# Mutating a minibinder against an ESAT-6-like protein

The target is an ESAT-6-like protein from an unclassified Paenibacillus.

Target sequence: MATSSEVYDAANQLDRIAGRLQQEADAFNRKRGSIVSAVKDLGDMSVDNDWSKAYSSMRSLVSELNKAVQNARRYGDQLLSQEQAQRRQRA

Starting binder: DDDDDSEEIFKELKKEFDEILKKMLKYLKEYKEVKKEIIRIIDNSSDDDDDDSEIKEEFKKQSKEQIKDVKKHLTVIKLLQFPIFS

Here is the predicted structure of the unmutated complex.
């Protein structure tokens, strides 16, 4: 039922999602200076520190998504090898 | 007495922040759906291979850790909203 093409398509969808999440993480990080400036009384420890933690967590999330893309592509490679062996039998 | 200018800038930043959160949650939902599809593909193509079990286990771990990290991000972001929003 499954083909290497289907797995590669799913891996490509994961890759696009990872890229979009990276873009949102970068947009989030660009707001750090503006937020700290807007909250003058709180900008030292609570806001800046929490912003840094959130950004770090977003980067970790994107890293995990990229690992999932690699794993899916490895599985696609395995299916491709099986498909090539089946083609030789039928030829 | 120039609090109005700061408040307006803060409202704009909060609005942009809320949009970022909304998009992240949307993309995480799409991610989970694609991961479920990959697991289904593996199950349908599985010939009881040990290598397929390892790949499946990795995808299952990723789903659990990703959800945990998302909840962590949401908790930190909620804390940012509360101190800023006064």

All structures and outcomes here are computed, and none was measured in an experiment.

## Around the target's N-terminal end and Y75

Q: Estimate whether the binder mutation I38L improves, impairs or maintains binding.

A: It likely improves binding by a large margin. I38 in the binder's first helix lies against target A10 and L14, whereas leucine reaches V7 and A10. Leucine branches farther from the backbone, which may suit this nonpolar patch better. New contacts also appear elsewhere, including binder L28 with target L21. This variant becomes the working design.

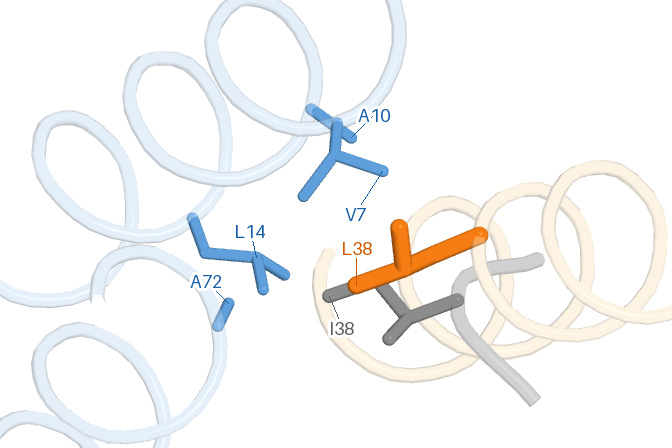
I38L beside target V7, A10, L14 and A72, with the old side chain gray, the new one orange and the target's residues blue. In every panel, a dashed line is a polar contact in that particular model; a bond that most other predictions lack is treated as absent in the text.

Q: Say we engineered I55N+V76Y into the binder's second helix. Gain, loss or no real change in binding?

A: A predicted gain. N55 keeps isoleucine's contacts with target Y75 and Q78, and its amide adds a hydrogen bond to Q78. V76 rests on target S57, while Y76 only grazes K53 and S57. The hydrogen bond is a possible cause, but the two effects cannot be separated. Both mutations join the working design.

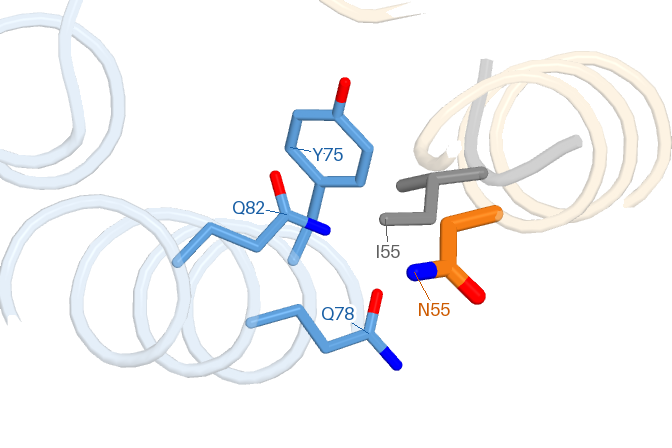
I55N with target Y75, Q78 and Q82.

Q: Would S45D tighten or loosen the grip on the target?

A: Neither, in the prediction. Binder S45 only brushes target A2 and Y75. Aspartate settles against A2 but finds no charged partner, so it probably adds little. The working design keeps serine.

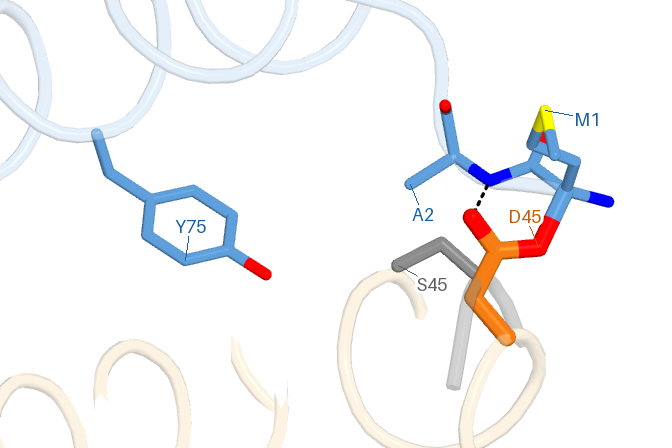
S45D near target M1, A2 and Y75.

Q: If the binder carried Y31M, would its binding get stronger?

A: No, predicted binding stays about the same. Binder Y31 covers target L14, I17 and L65. Methionine keeps the last two, while neighboring binder L28 loses target L61 and L65. A flexible nonpolar chain seems an adequate substitute for the ring, but Y31 stays.

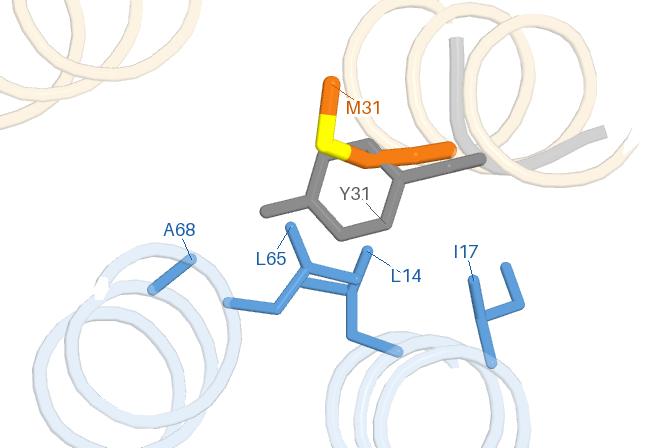
Y31M among target L14, I17, L65 and A68.

Q: Does N55E improve, impair or maintain binding?

A: It likely maintains it. Glutamate gives up the hydrogen bond to target Q78 and hardly meets either Q78 or Y75. That casts doubt on the bond as the source of the earlier gain. The working design retains N55.

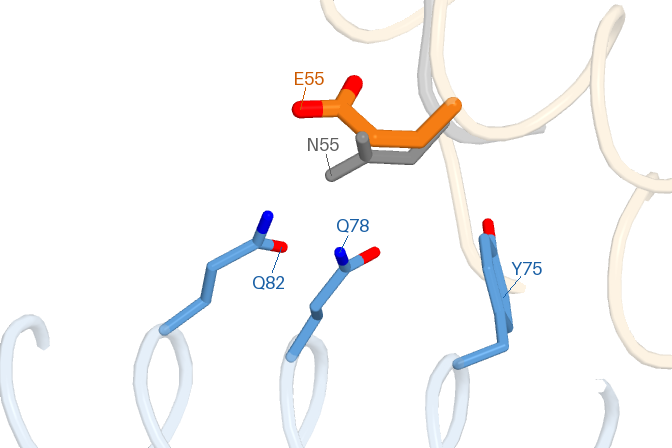
N55E beside target Y75, Q78 and Q82.

Q: Say we put S45N into the binder. Gain, loss or no real change?

A: No real change is expected. Asparagine trades serine's faint contacts with target A2 and Y75 for one with T3. This end of the first helix seems to ask little of a polar side chain, and the mutation is dropped.

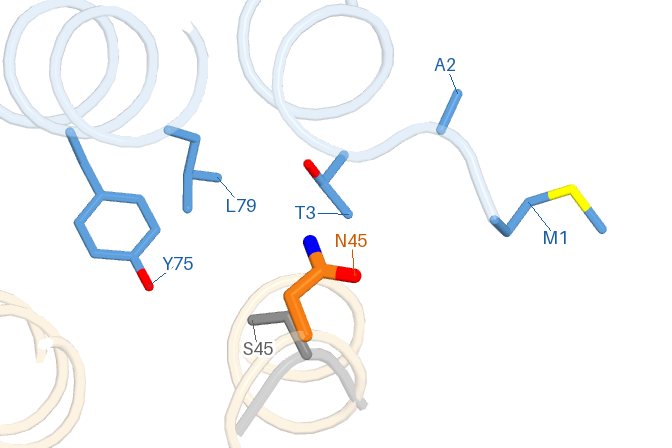
S45N near target M1, A2, T3, Y75 and L79.

## Along the middle of the helices

Q: Would D69K tighten or loosen the grip?

A: Tighten it, according to the prediction. D69 in the binder's second helix puts a negative charge close to target E64. Lysine still lies against E64, though without a salt bridge, so relief of repulsion is the likely explanation. The gain comes despite binder F10 and L13 losing target I35 and S34, respectively. D69K enters the working design.

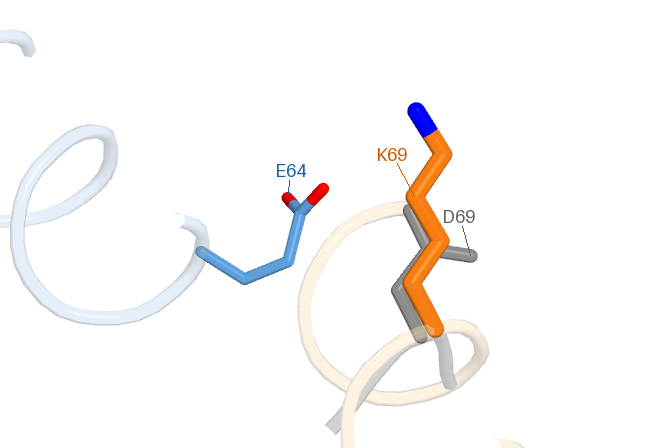
D69K next to target E64.

Q: If the binder carried Y27D+S45V, would it bind more strongly?

A: No, it is predicted to bind about as well. Binder Y27 lies across target R20, L21 and E24. Aspartate forms a salt bridge with R20 but also sits near the like-charged E24, and binder L28 loses target L21, L61 and L65. Position 45 moves from target M1, its current partner, to L79. Gains and losses may cancel, and neither mutation is kept.

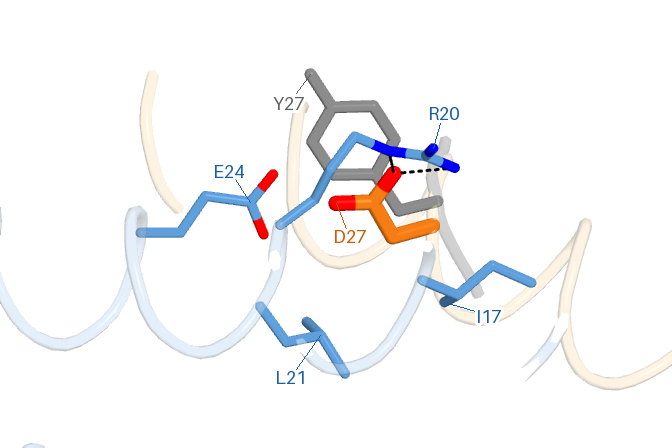
Y27D with target I17, R20, L21 and E24.

Q: Estimate the effect of K23P: is binding improved, impaired or maintained?

A: Likely impaired, and severely. Both lysine and proline touch target E24, so that contact explains little. Proline lacks a backbone amide hydrogen and probably distorts the binder's first helix. Consistent with this, contacts shift along the helix: I9, F10 and E16 lose target A38, V39 and K31, respectively. K23 stays.

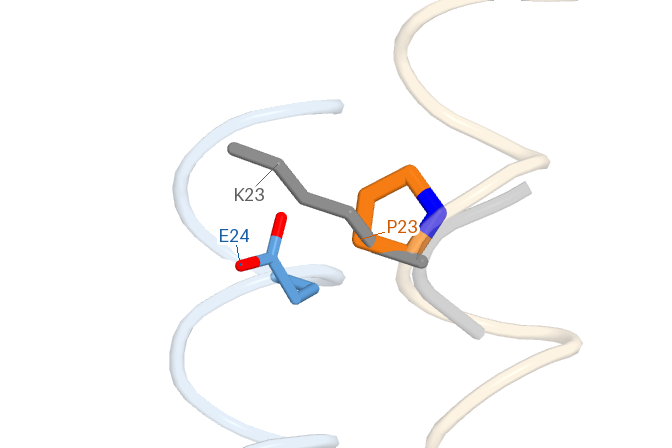
K23P beside target E24.

Q: Say we engineered E16D+V70T into the binder. Gain, loss or no real change?

A: No real change is predicted. Binder E16 rests against target K31, and the shorter aspartate adds a salt bridge to it. Threonine, similar in shape to valine, still contacts target L61. Elsewhere, binder D52 loses its hydrogen bond to target Y75. These conservative swaps are tolerated together but not adopted.

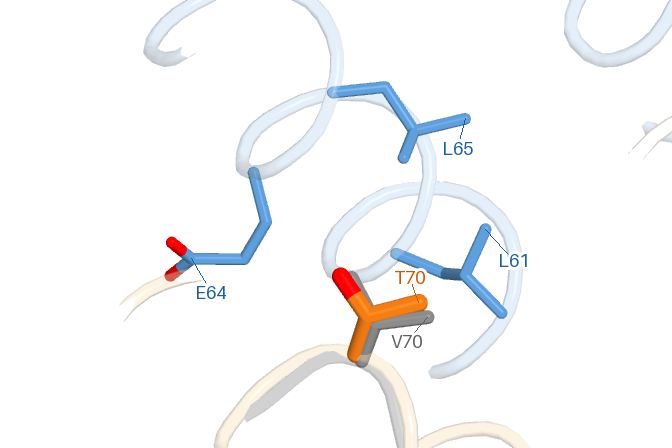
V70T with target L61, E64 and L65.

## The nonpolar face and its borders

Q: Would M24K+L38F tighten or loosen the grip?

A: Loosen it greatly, in the model. Binder M24 nestles against target L21 and M58, whereas lysine finds no stable partner. F38 leaves target V7 and A10 for L14 and A68. The whole binder shifts, and its F17 loses target F28. A charge on a nonpolar patch and an oversized ring are both plausible causes. The variant is discarded.

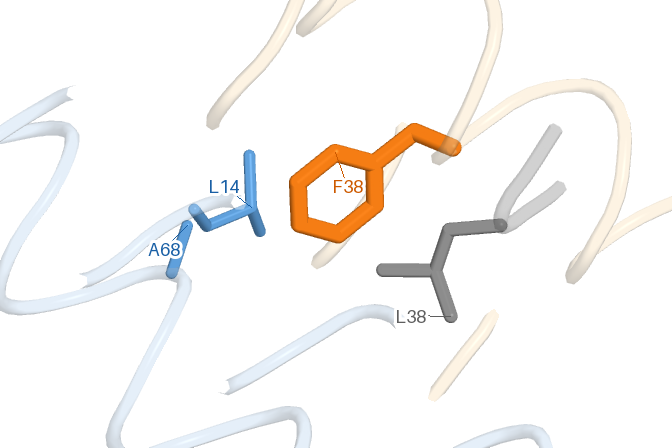
L38F with target L14 and A68, the old binder overlaid on the new pose.

Q: If the binder carried E30L+L80F, would binding get stronger?

A: No, it is expected to weaken sharply. L30 gives up binder E30's salt bridge to target R20 and only skims I17. Near the end of the second helix, L80 contacts target D50, K53 and A54. Phenylalanine swaps K53 for F28 and W51, while binder F17 loses W51 and binder F10 loses target V47. Either mutation could be responsible, and neither is kept.

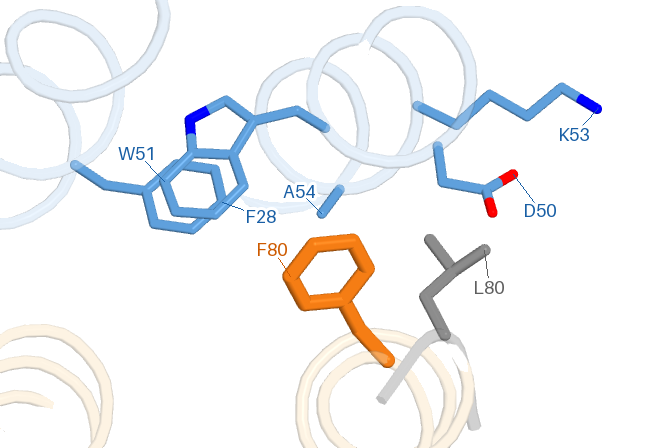
L80F among target F28, D50, W51, K53 and A54.

Q: Estimate whether Y31W improves, impairs or maintains binding.

A: It likely maintains it. Tryptophan keeps target L14, I17 and L65 and adds A68, but loses tyrosine's hydrogen bond to the L65 backbone. Together with Y31M, this suggests that the site accepts large hydrophobic side chains of several shapes. The working design keeps Y31.

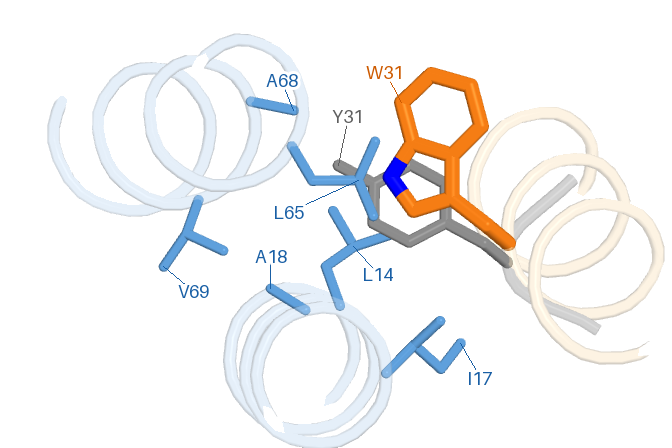
Y31W with target L14, I17, A18, L65, A68 and V69.

Q: Say we introduced Q66K. Gain, loss or no real change in binding?

A: A large predicted loss. Q66 in the binder's second helix sits against target A68. Lysine keeps that contact but also meets target K67, so repulsion between positive charges may be the cause. Lysine helped three positions away, where its neighbor is acidic. Q66 stays.

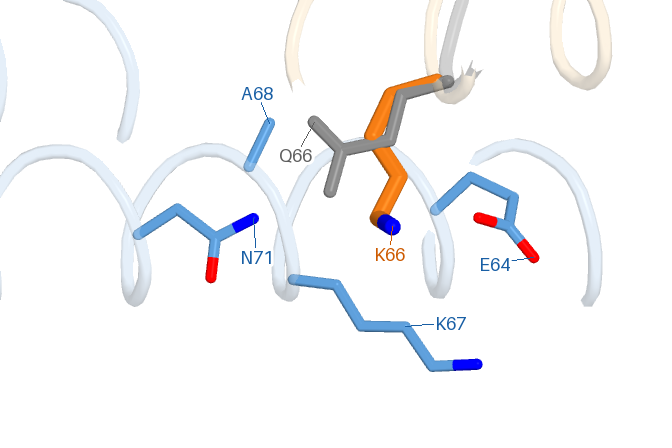
Q66K near target E64, K67, A68 and N71.

## The ends of the interface

Q: Would Y76L+P83N tighten or loosen the grip?

A: Neither, most likely. Like tyrosine, leucine at binder position 76 makes only glancing contact with target S57. N83 replaces proline's packing against target D50 with a hydrogen bond, which may be worth little where water can compete for it. The working design is unchanged.

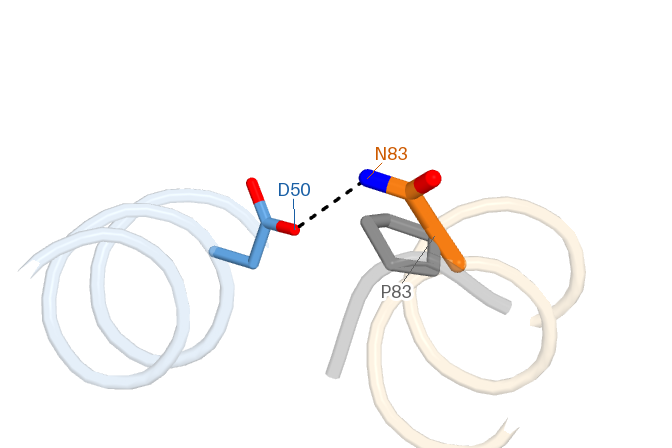
P83N beside target D50.

Q: If the binder carried S45V alone, would binding get stronger?

A: No, computed binding stays about the same. Position 45 again moves from target M1 to L79, while binder D52 switches its hydrogen bond from target Y75 to Q82. Contacts at this edge appear interchangeable, and serine stays.

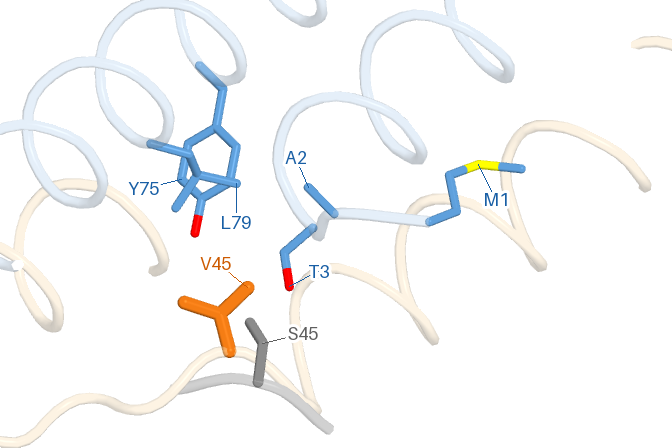
S45V near target M1, A2, T3, Y75 and L79.

Q: Does L80F alone improve, impair or maintain binding?

A: It likely impairs it. Phenylalanine keeps target D50 and A54 but loses K53. Binder F17 and F10 again lose target W51 and V47, suggesting that the larger ring disturbs neighboring packing. The loss is smaller than with E30L+L80F, which hints that the E30 salt bridge matters too. L80 is retained.

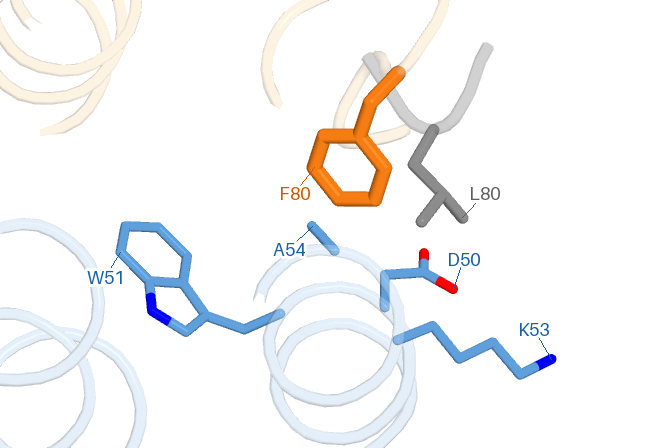
L80F with target D50, W51, K53 and A54.

Q: Say we engineered V34A+S45R into the binder. Gain, loss or no real change?

A: A predicted loss. Binder V34 fits against target A10, Q13 and L14, while alanine scarcely reaches Q13, L14 and I17. R45 leaves target M1, contacts A2 and L79, and hydrogen-bonds to Q82 and the A2 backbone. Since position 45 tolerates other mutations, lost packing at 34 is the likelier cause, though it is not tested alone. The variant is dropped.

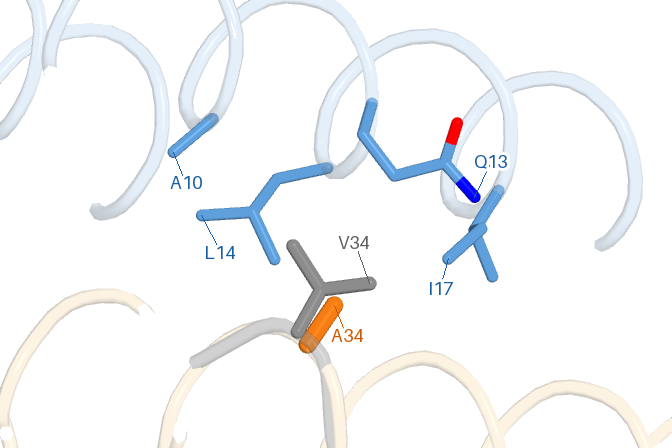
V34A with target A10, Q13, L14 and I17.

## The whole interface

The best design carries I38L+I55N+D69K+V76Y. It is predicted to bind far better than the starting binder, with a confidently modelled interface.

Final binder: DDDDDSEEIFKELKKEFDEILKKMLKYLKEYKEVKKELIRIIDNSSDDDDDDSENKEEFKKQSKEQIKKVKKHLTYIKLLQFPIFS

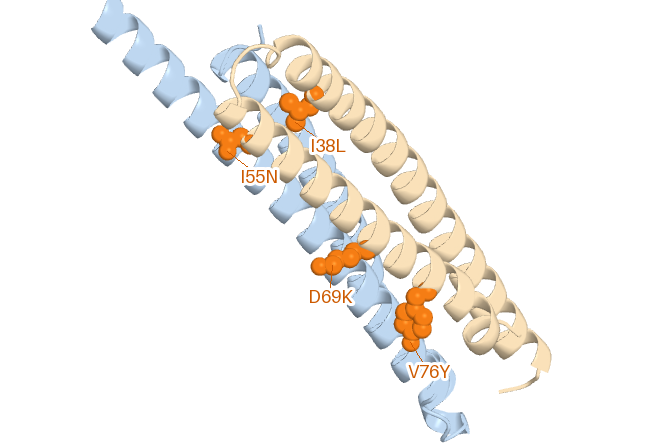
The final complex, with the target pale blue, the binder pale orange and the side chains that differ from the start shown as orange spheres.

The predictions favor an unbroken first helix that lays nonpolar side chains along the target. Binder L38, against target V7 and A10, brings the largest gain. Position 31 accepts tyrosine, methionine or tryptophan over target I17 and L65. Binder V34 and M24 look worth keeping, although each is changed only in a pair. At the far end, the models favor leucine at 80, with binder F10 and F17 seated on target V47 and W51.

At the borders, the predictions favor charges that suit their neighbors: lysine over aspartate at 69 near target E64, neutral glutamine at 66 near target K67, and probably glutamate at 30 facing target R20. N55 and Y76 help as a pair, but neither looks essential, and position 45 accepts several small side chains without benefit.

The models disfavor proline at 23, lysine at 66 and phenylalanine at 80. With less certainty, they also disfavor a charge at 24, a bulky ring at 38 and a smaller side chain at 34.